# Reading a nanobody's interface with acyl-CoA thioester hydrolase

The starting design is a nanobody (VHH) modelled against acyl-CoA thioester hydrolase, where it lies across the target's N-terminal segment and reaches its C-terminal tail. All structures and binding effects here are computed predictions, not experimental findings.

Target sequence: MTSTAIPHSFPIGIDPADIDFMGHVNNASYLKWVQAAVISHWQRLAPADAVASHLWVALKHEITYRKPAFLDDEVIATVLLEKVQGARAFYETIIRRGEDVLAEVRSSWCCLDAETLRPARLTDSVIEHFYPPRD

Starting design: EVQLVESGGGVVQPGGSLRLSCAASGFTISPQEMYWYRQAAGIERELIASIGLGNATFYVDSVKGRFTISRDNSENTMYLQMNSLRAEDTGLYYCAATLFTGGGGYDTYWGQGTLVTVSS

Numbering runs sequentially along each chain and follows no antibody scheme. In the binder's CDR1, E33 and Y35 meet target residues I6 to S9. CDR2 touches target P11, I76, T78 and R96, while CDR3 meets I6 and R44. The framework adds contacts near both ends of the target chain. Each design makes one substitution in the parent sequence, meaning the best design so far.

## 1. T98V

How does T98V rate as a change to the nanobody's predicted binding?

Result: Very harmful, most likely. In CDR3, T98 rests against target R44 and hydrogen-bonds to it through its own backbone. Valine swaps a hydroxyl for a methyl, and no reliable pose emerges. Since valine could make the same backbone bond, the contacts do not explain so large a loss.

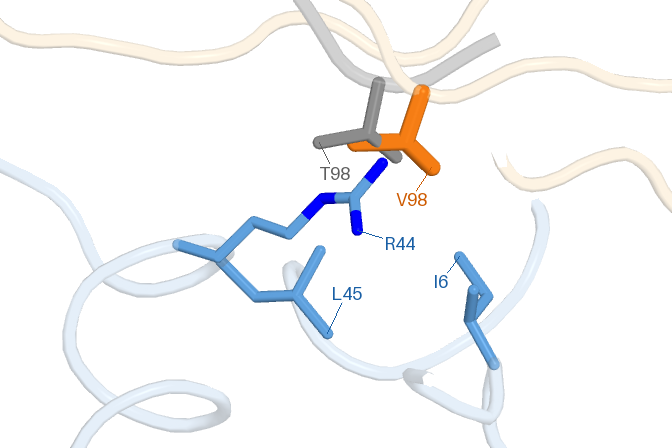
T98V near target I6, R44 and L45, with the old side chain gray, the new one orange and target residues blue. Only one of the repeated predictions is pictured each time, with dashes for its possible hydrogen bonds; some don't hold up in repeat predictions, and the text doesn't count them.

## 2. Y35A

If the Y35A design were built, would it beat the parent sequence at binding the target?

Result: Probably not; it is predicted to fall far short. Binder Y35 lies against target I6 and P7 and hydrogen-bonds to the P7 backbone. Alanine has neither the ring nor the hydroxyl, and the nanobody cannot be placed with confidence.

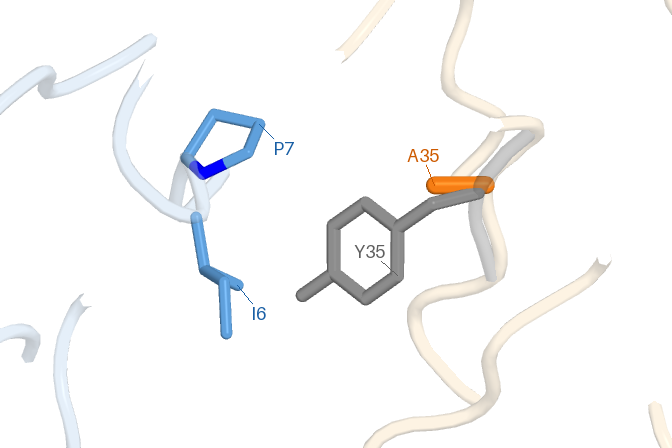
Y35A laid onto the parent's pose, beside target I6 and P7.

## 3. T57E

Does T57E enhance binding to the target?

Result: No, it reduces predicted binding. The backbone of T57 in CDR2 hydrogen-bonds to target R96. Glutamate might seem a natural partner for that arginine, but the design has no dependable pose, leaving the cause unclear.

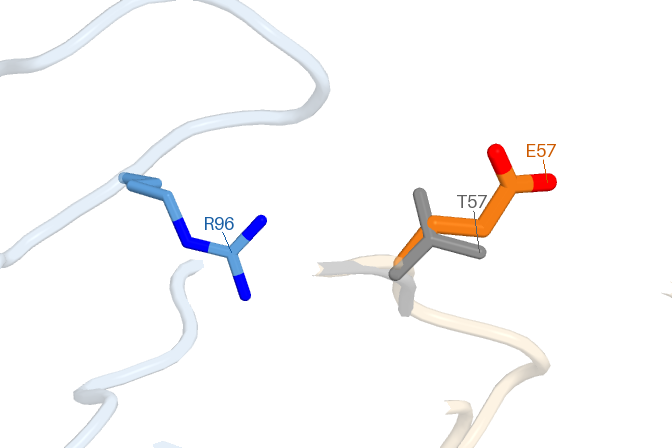
T57E laid onto the parent's pose, beside target R96.

## 4. Y35I

What is the expected effect of Y35I on binding?

Result: Neutral, most likely. The nanobody sits differently, with I35 only grazing target Q43 in place of tyrosine's contacts with I6 and P7. A tie in another pose does not show that isoleucine can do tyrosine's job, and the parent sequence stays.

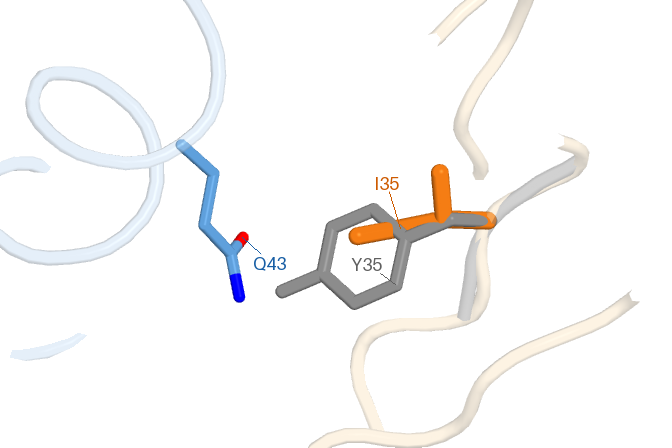
Y35I near target Q43, with the parent laid onto the new pose.

## 5. E33T

Would an E33T design outdo the parent sequence at binding?

Result: Probably not; they are predicted to be about even. Binder E33 hydrogen-bonds to target H8 and S9, including the S9 backbone. The shorter, uncharged threonine bonds to target S40 in a different pose, apparently trading one polar site for another. E33 is retained.

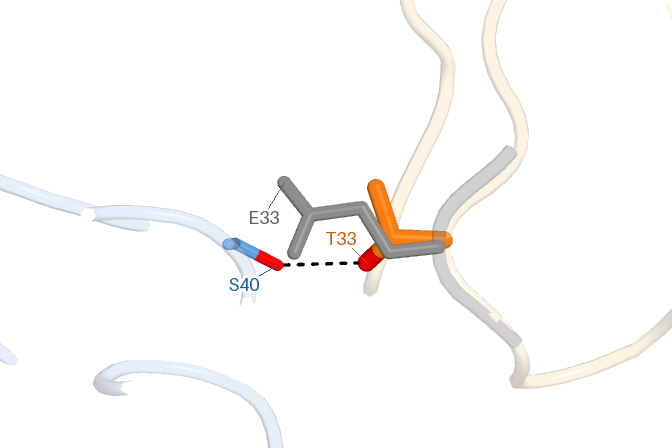
E33T near target S40, with the parent laid onto the new pose.

## 6. T108F

Does T108F strengthen binding to the target?

Result: Yes, it enhances predicted binding and joins the parent sequence. In CDR3, T108 touches only target I6, whereas phenylalanine also reaches P132 and P133. Aromatic rings sit well against proline, so bridging these nonpolar residues plausibly explains the gain.

The pose shifts too. Binder E44 now meets target T2, the backbone of binder L47 bonds to T4, and binder F100 leans on R44. In exchange, binder Y37 and Q39 lose their hydrogen bonds to target A5 and D135, and binder R45 leaves P132.

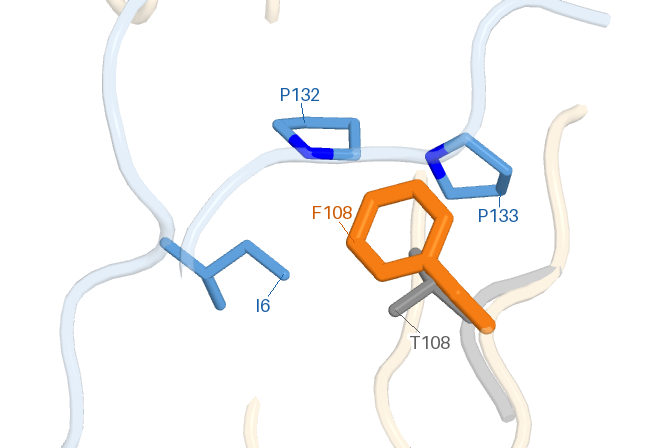
T108F with target I6, P132 and P133, the previous parent laid onto the new pose.

## 7. Y106L

How does Y106L rate for predicted binding?

Result: Neutral, most likely, so Y106 stays. This CDR3 tyrosine contacts target I6 and L45 and hydrogen-bonds to the H129 backbone. Leucine keeps L45 and otherwise meets target H8 and R44. Binder T98 gains a bond to H8, while binder E44 and L47 let go of target T2 and T4. The gains and losses appear to cancel.

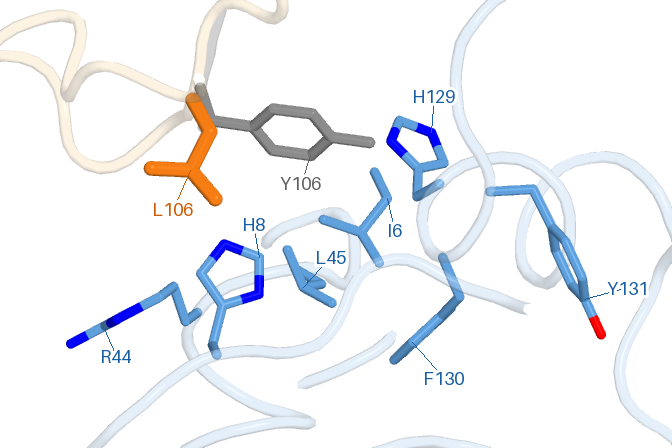
Y106L among target I6, H8, R44, L45 and H129 to Y131.

## 8. E33R

Assuming E33R were built, would it bind better than the parent sequence?

Result: Probably not; the prediction is far worse. Binder E33 fits against target H8 and S9, bonding to the serine's side chain and backbone. With arginine, no convincing pose is found. A longer, positive side chain that donates hydrogen bonds is probably a poor stand-in for an acceptor.

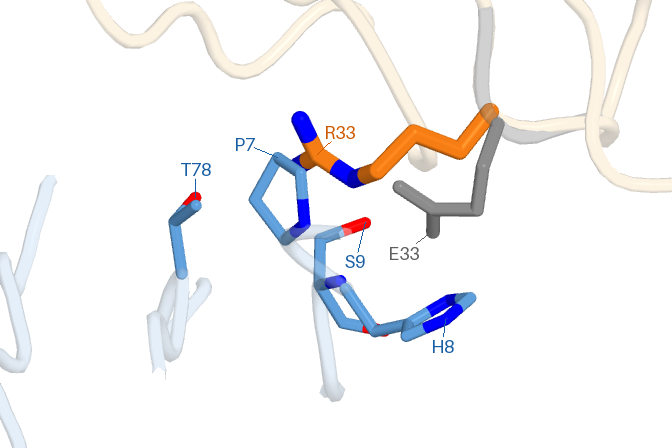
E33R laid onto the parent's pose, near target P7, H8, S9 and T78.

## 9. F58K

Does F58K improve binding?

Result: No, it lowers predicted binding. F58 in CDR2 covers target T78, L80 and I94. Lysine keeps the first two and forms a salt bridge with target E92, while binder E44 loses T2. The new ion pair may not repay the cost of placing a charge on a largely nonpolar patch.

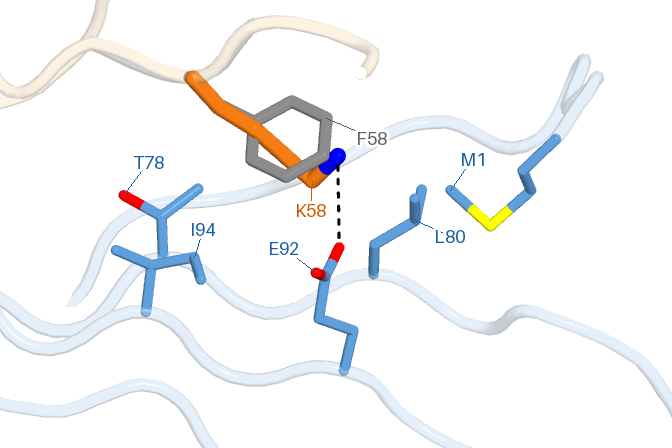
F58K with target T78, L80, E92 and I94.

## 10. S50Y

How should S50Y be rated as a change to modelled binding?

Result: Harmful, most likely. S50 in CDR2 only brushes target P7 and T78. Tyrosine presses against both and hydrogen-bonds to target S9, but binder E33 loses packing and a bond to S9, and binder Y35 loses its bond to P7. The large ring seems to make its contacts at its neighbours' expense.

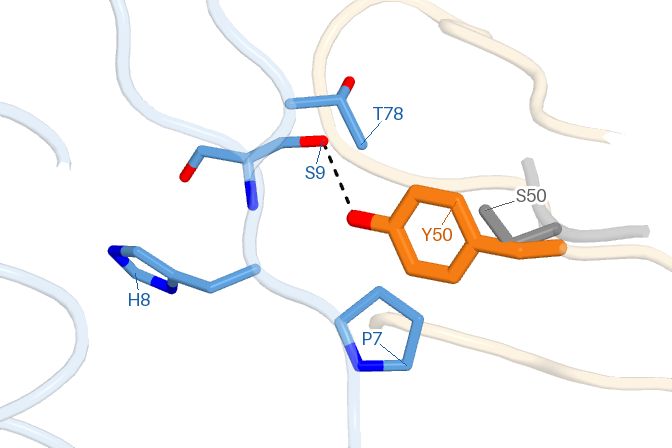
S50Y with target P7, H8, S9 and T78.

## 11. E33P

Would a nanobody carrying E33P beat the parent sequence at binding?

Result: Probably not; it is expected to trail by a wide margin. The pose changes, and binder P33 scarcely reaches target S40, with glutamate's contacts to H8 and S9 gone. Proline's side chain cannot hydrogen-bond, and its ring may also distort CDR1.

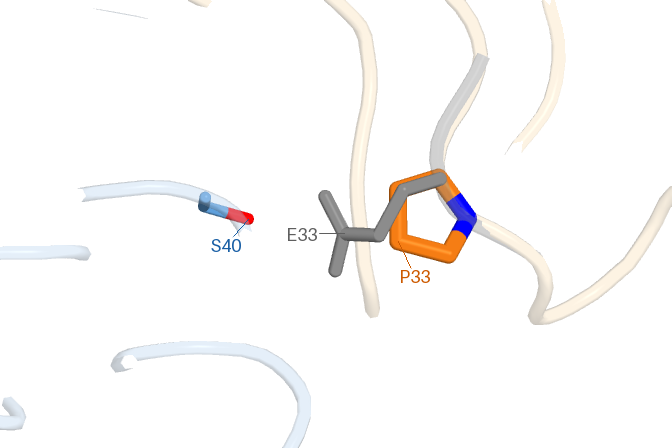
E33P near target S40, with the parent laid onto the new pose.

## 12. Y35W

Does Y35W enhance the nanobody's binding?

Result: No, predicted binding drops sharply. Tryptophan still lies against target I6 and P7 but lacks tyrosine's bond to the P7 backbone. Binder E33 gains a bond to H8, yet binder E44, L47 and F58 lose contacts to target T2, T4 and I94, respectively. Aromatic bulk alone seems insufficient in this pose.

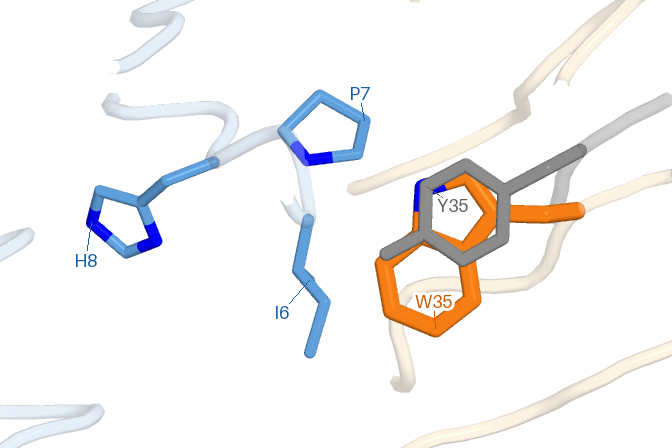
Y35W with target I6, P7 and H8.

## 13. G52S

What effect is G52S predicted to have on binding?

Result: A harmful one, most likely. At this CDR2 position, both glycine and serine make only glancing contact with target S9. Farther away, binder E44 loses T2 and binder L47 loses its bond to T4. The loop may need glycine's compactness or flexibility, but the local contacts do not settle this.

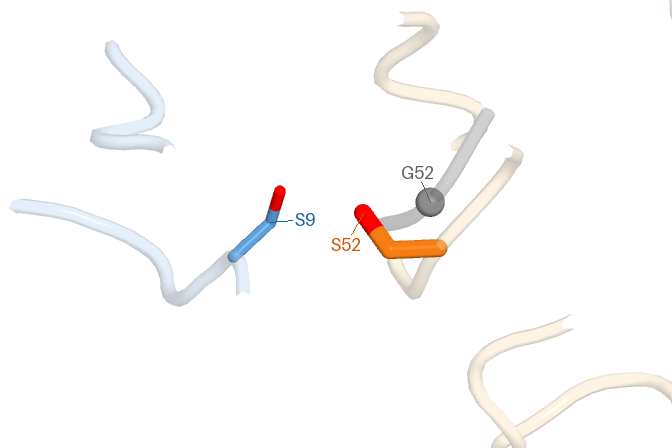
G52S beside target S9.

## 14. F58L

If F58L were made, would it surpass the parent sequence in binding?

Result: Most likely yes, by prediction, and it is carried forward. Leucine keeps target T78 but gives up phenylalanine's contacts with L80 and I94, while binder L53 gains target F10. A smaller side chain that remains nonpolar may let CDR2 settle more comfortably against the target's strands.

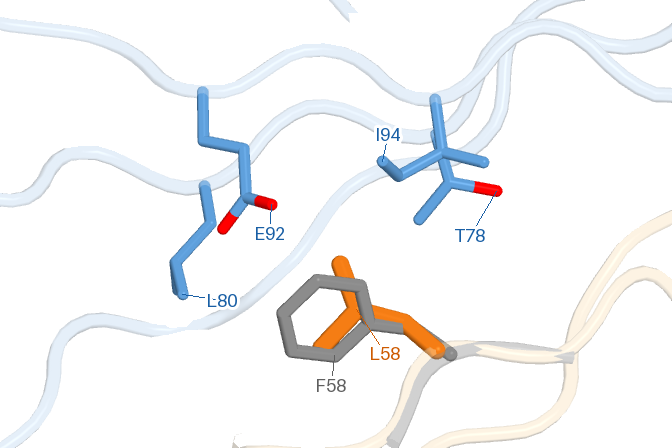
F58L with target T78, L80, E92 and I94.

## 15. Y35K

Does Y35K increase binding to the target?

Result: No, it reduces computed binding. The nanobody adopts another pose, where K35 touches and hydrogen-bonds to target Q43. That arrangement apparently does not make up for losing tyrosine's fit against target I6 and P7.

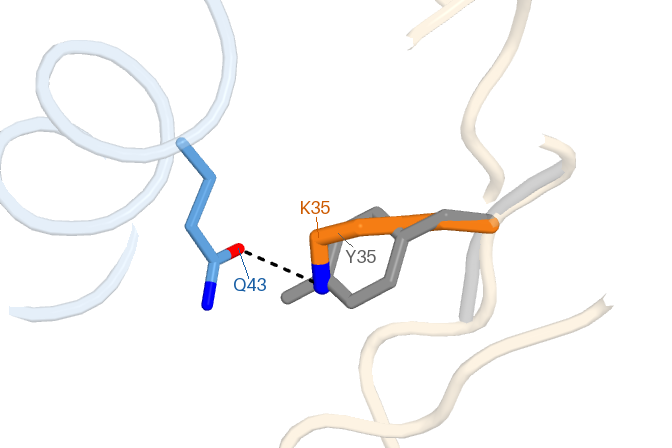
Y35K near target Q43, with the parent laid onto the new pose.

## 16. L53G

How does L53G rate as a change to expected binding?

Result: Harmful, most likely. L53 in CDR2 nestles among target S9, F10, P11 and I76, and its backbone bonds to S9. Glycine merely skims S9 and I76, and binder E33 also loses a bond to S9. Leucine probably both fills this site and steadies the nearby hydrogen bonds.

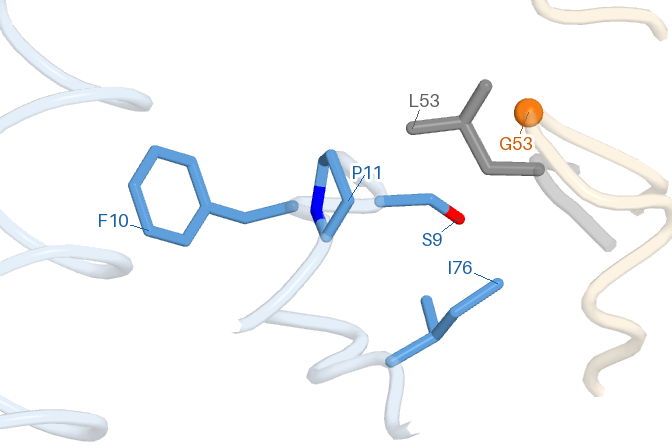
L53G with target S9, F10, P11 and I76.

## 17. E33D

Assuming E33D were built, would it beat the parent sequence at binding?

Result: Most likely yes; predicted binding improves, and the substitution is kept. Aspartate preserves glutamate's bonds to the side chain and backbone of target S9 and adds one to H8, which binder F100 now also touches. The same charge on a shorter side chain seems to suit the spacing here.

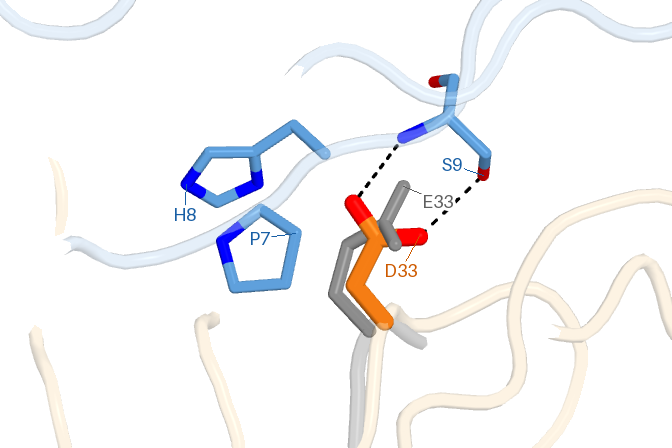
E33D with target P7, H8 and S9.

## What the target wants from a binder

The best design overall is E33D+F58L+T108F. It is predicted to bind far better than the start, with moderate confidence in its modelled interface.

Final sequence: EVQLVESGGGVVQPGGSLRLSCAASGFTISPQDMYWYRQAAGIERELIASIGLGNATLYVDSVKGRFTISRDNSENTMYLQMNSLRAEDTGLYYCAATLFTGGGGYDFYWGQGTLVTVSS

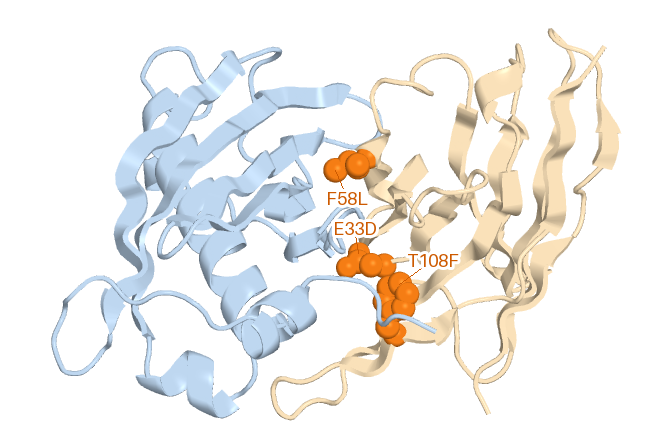
The final complex, with the target pale blue, the binder pale orange and the side chains of E33D+F58L+T108F as orange spheres.

The predictions favor a binder that grips target I6 to P11 with both hydrogen bonds and nonpolar packing. That means a short acidic side chain at binder position 33 for H8 and S9, tyrosine at 35 for I6 and P7, and leucine at 53 for F10 and P11. Threonine at 33 and isoleucine at 35 only draw level with their parent, and in other poses.

Around this core, they favor phenylalanine at binder position 108 to span target I6, P132 and P133, and a modest nonpolar side chain at 58 against target T78. Binder position 106 accepts tyrosine or leucine.

The predictions argue against arginine or proline at binder position 33, alanine, lysine or tryptophan at 35, a bulky ring at 50, glycine at 53 and lysine at 58. They also favor keeping binder G52, T57 and T98, though each is compared with only one alternative.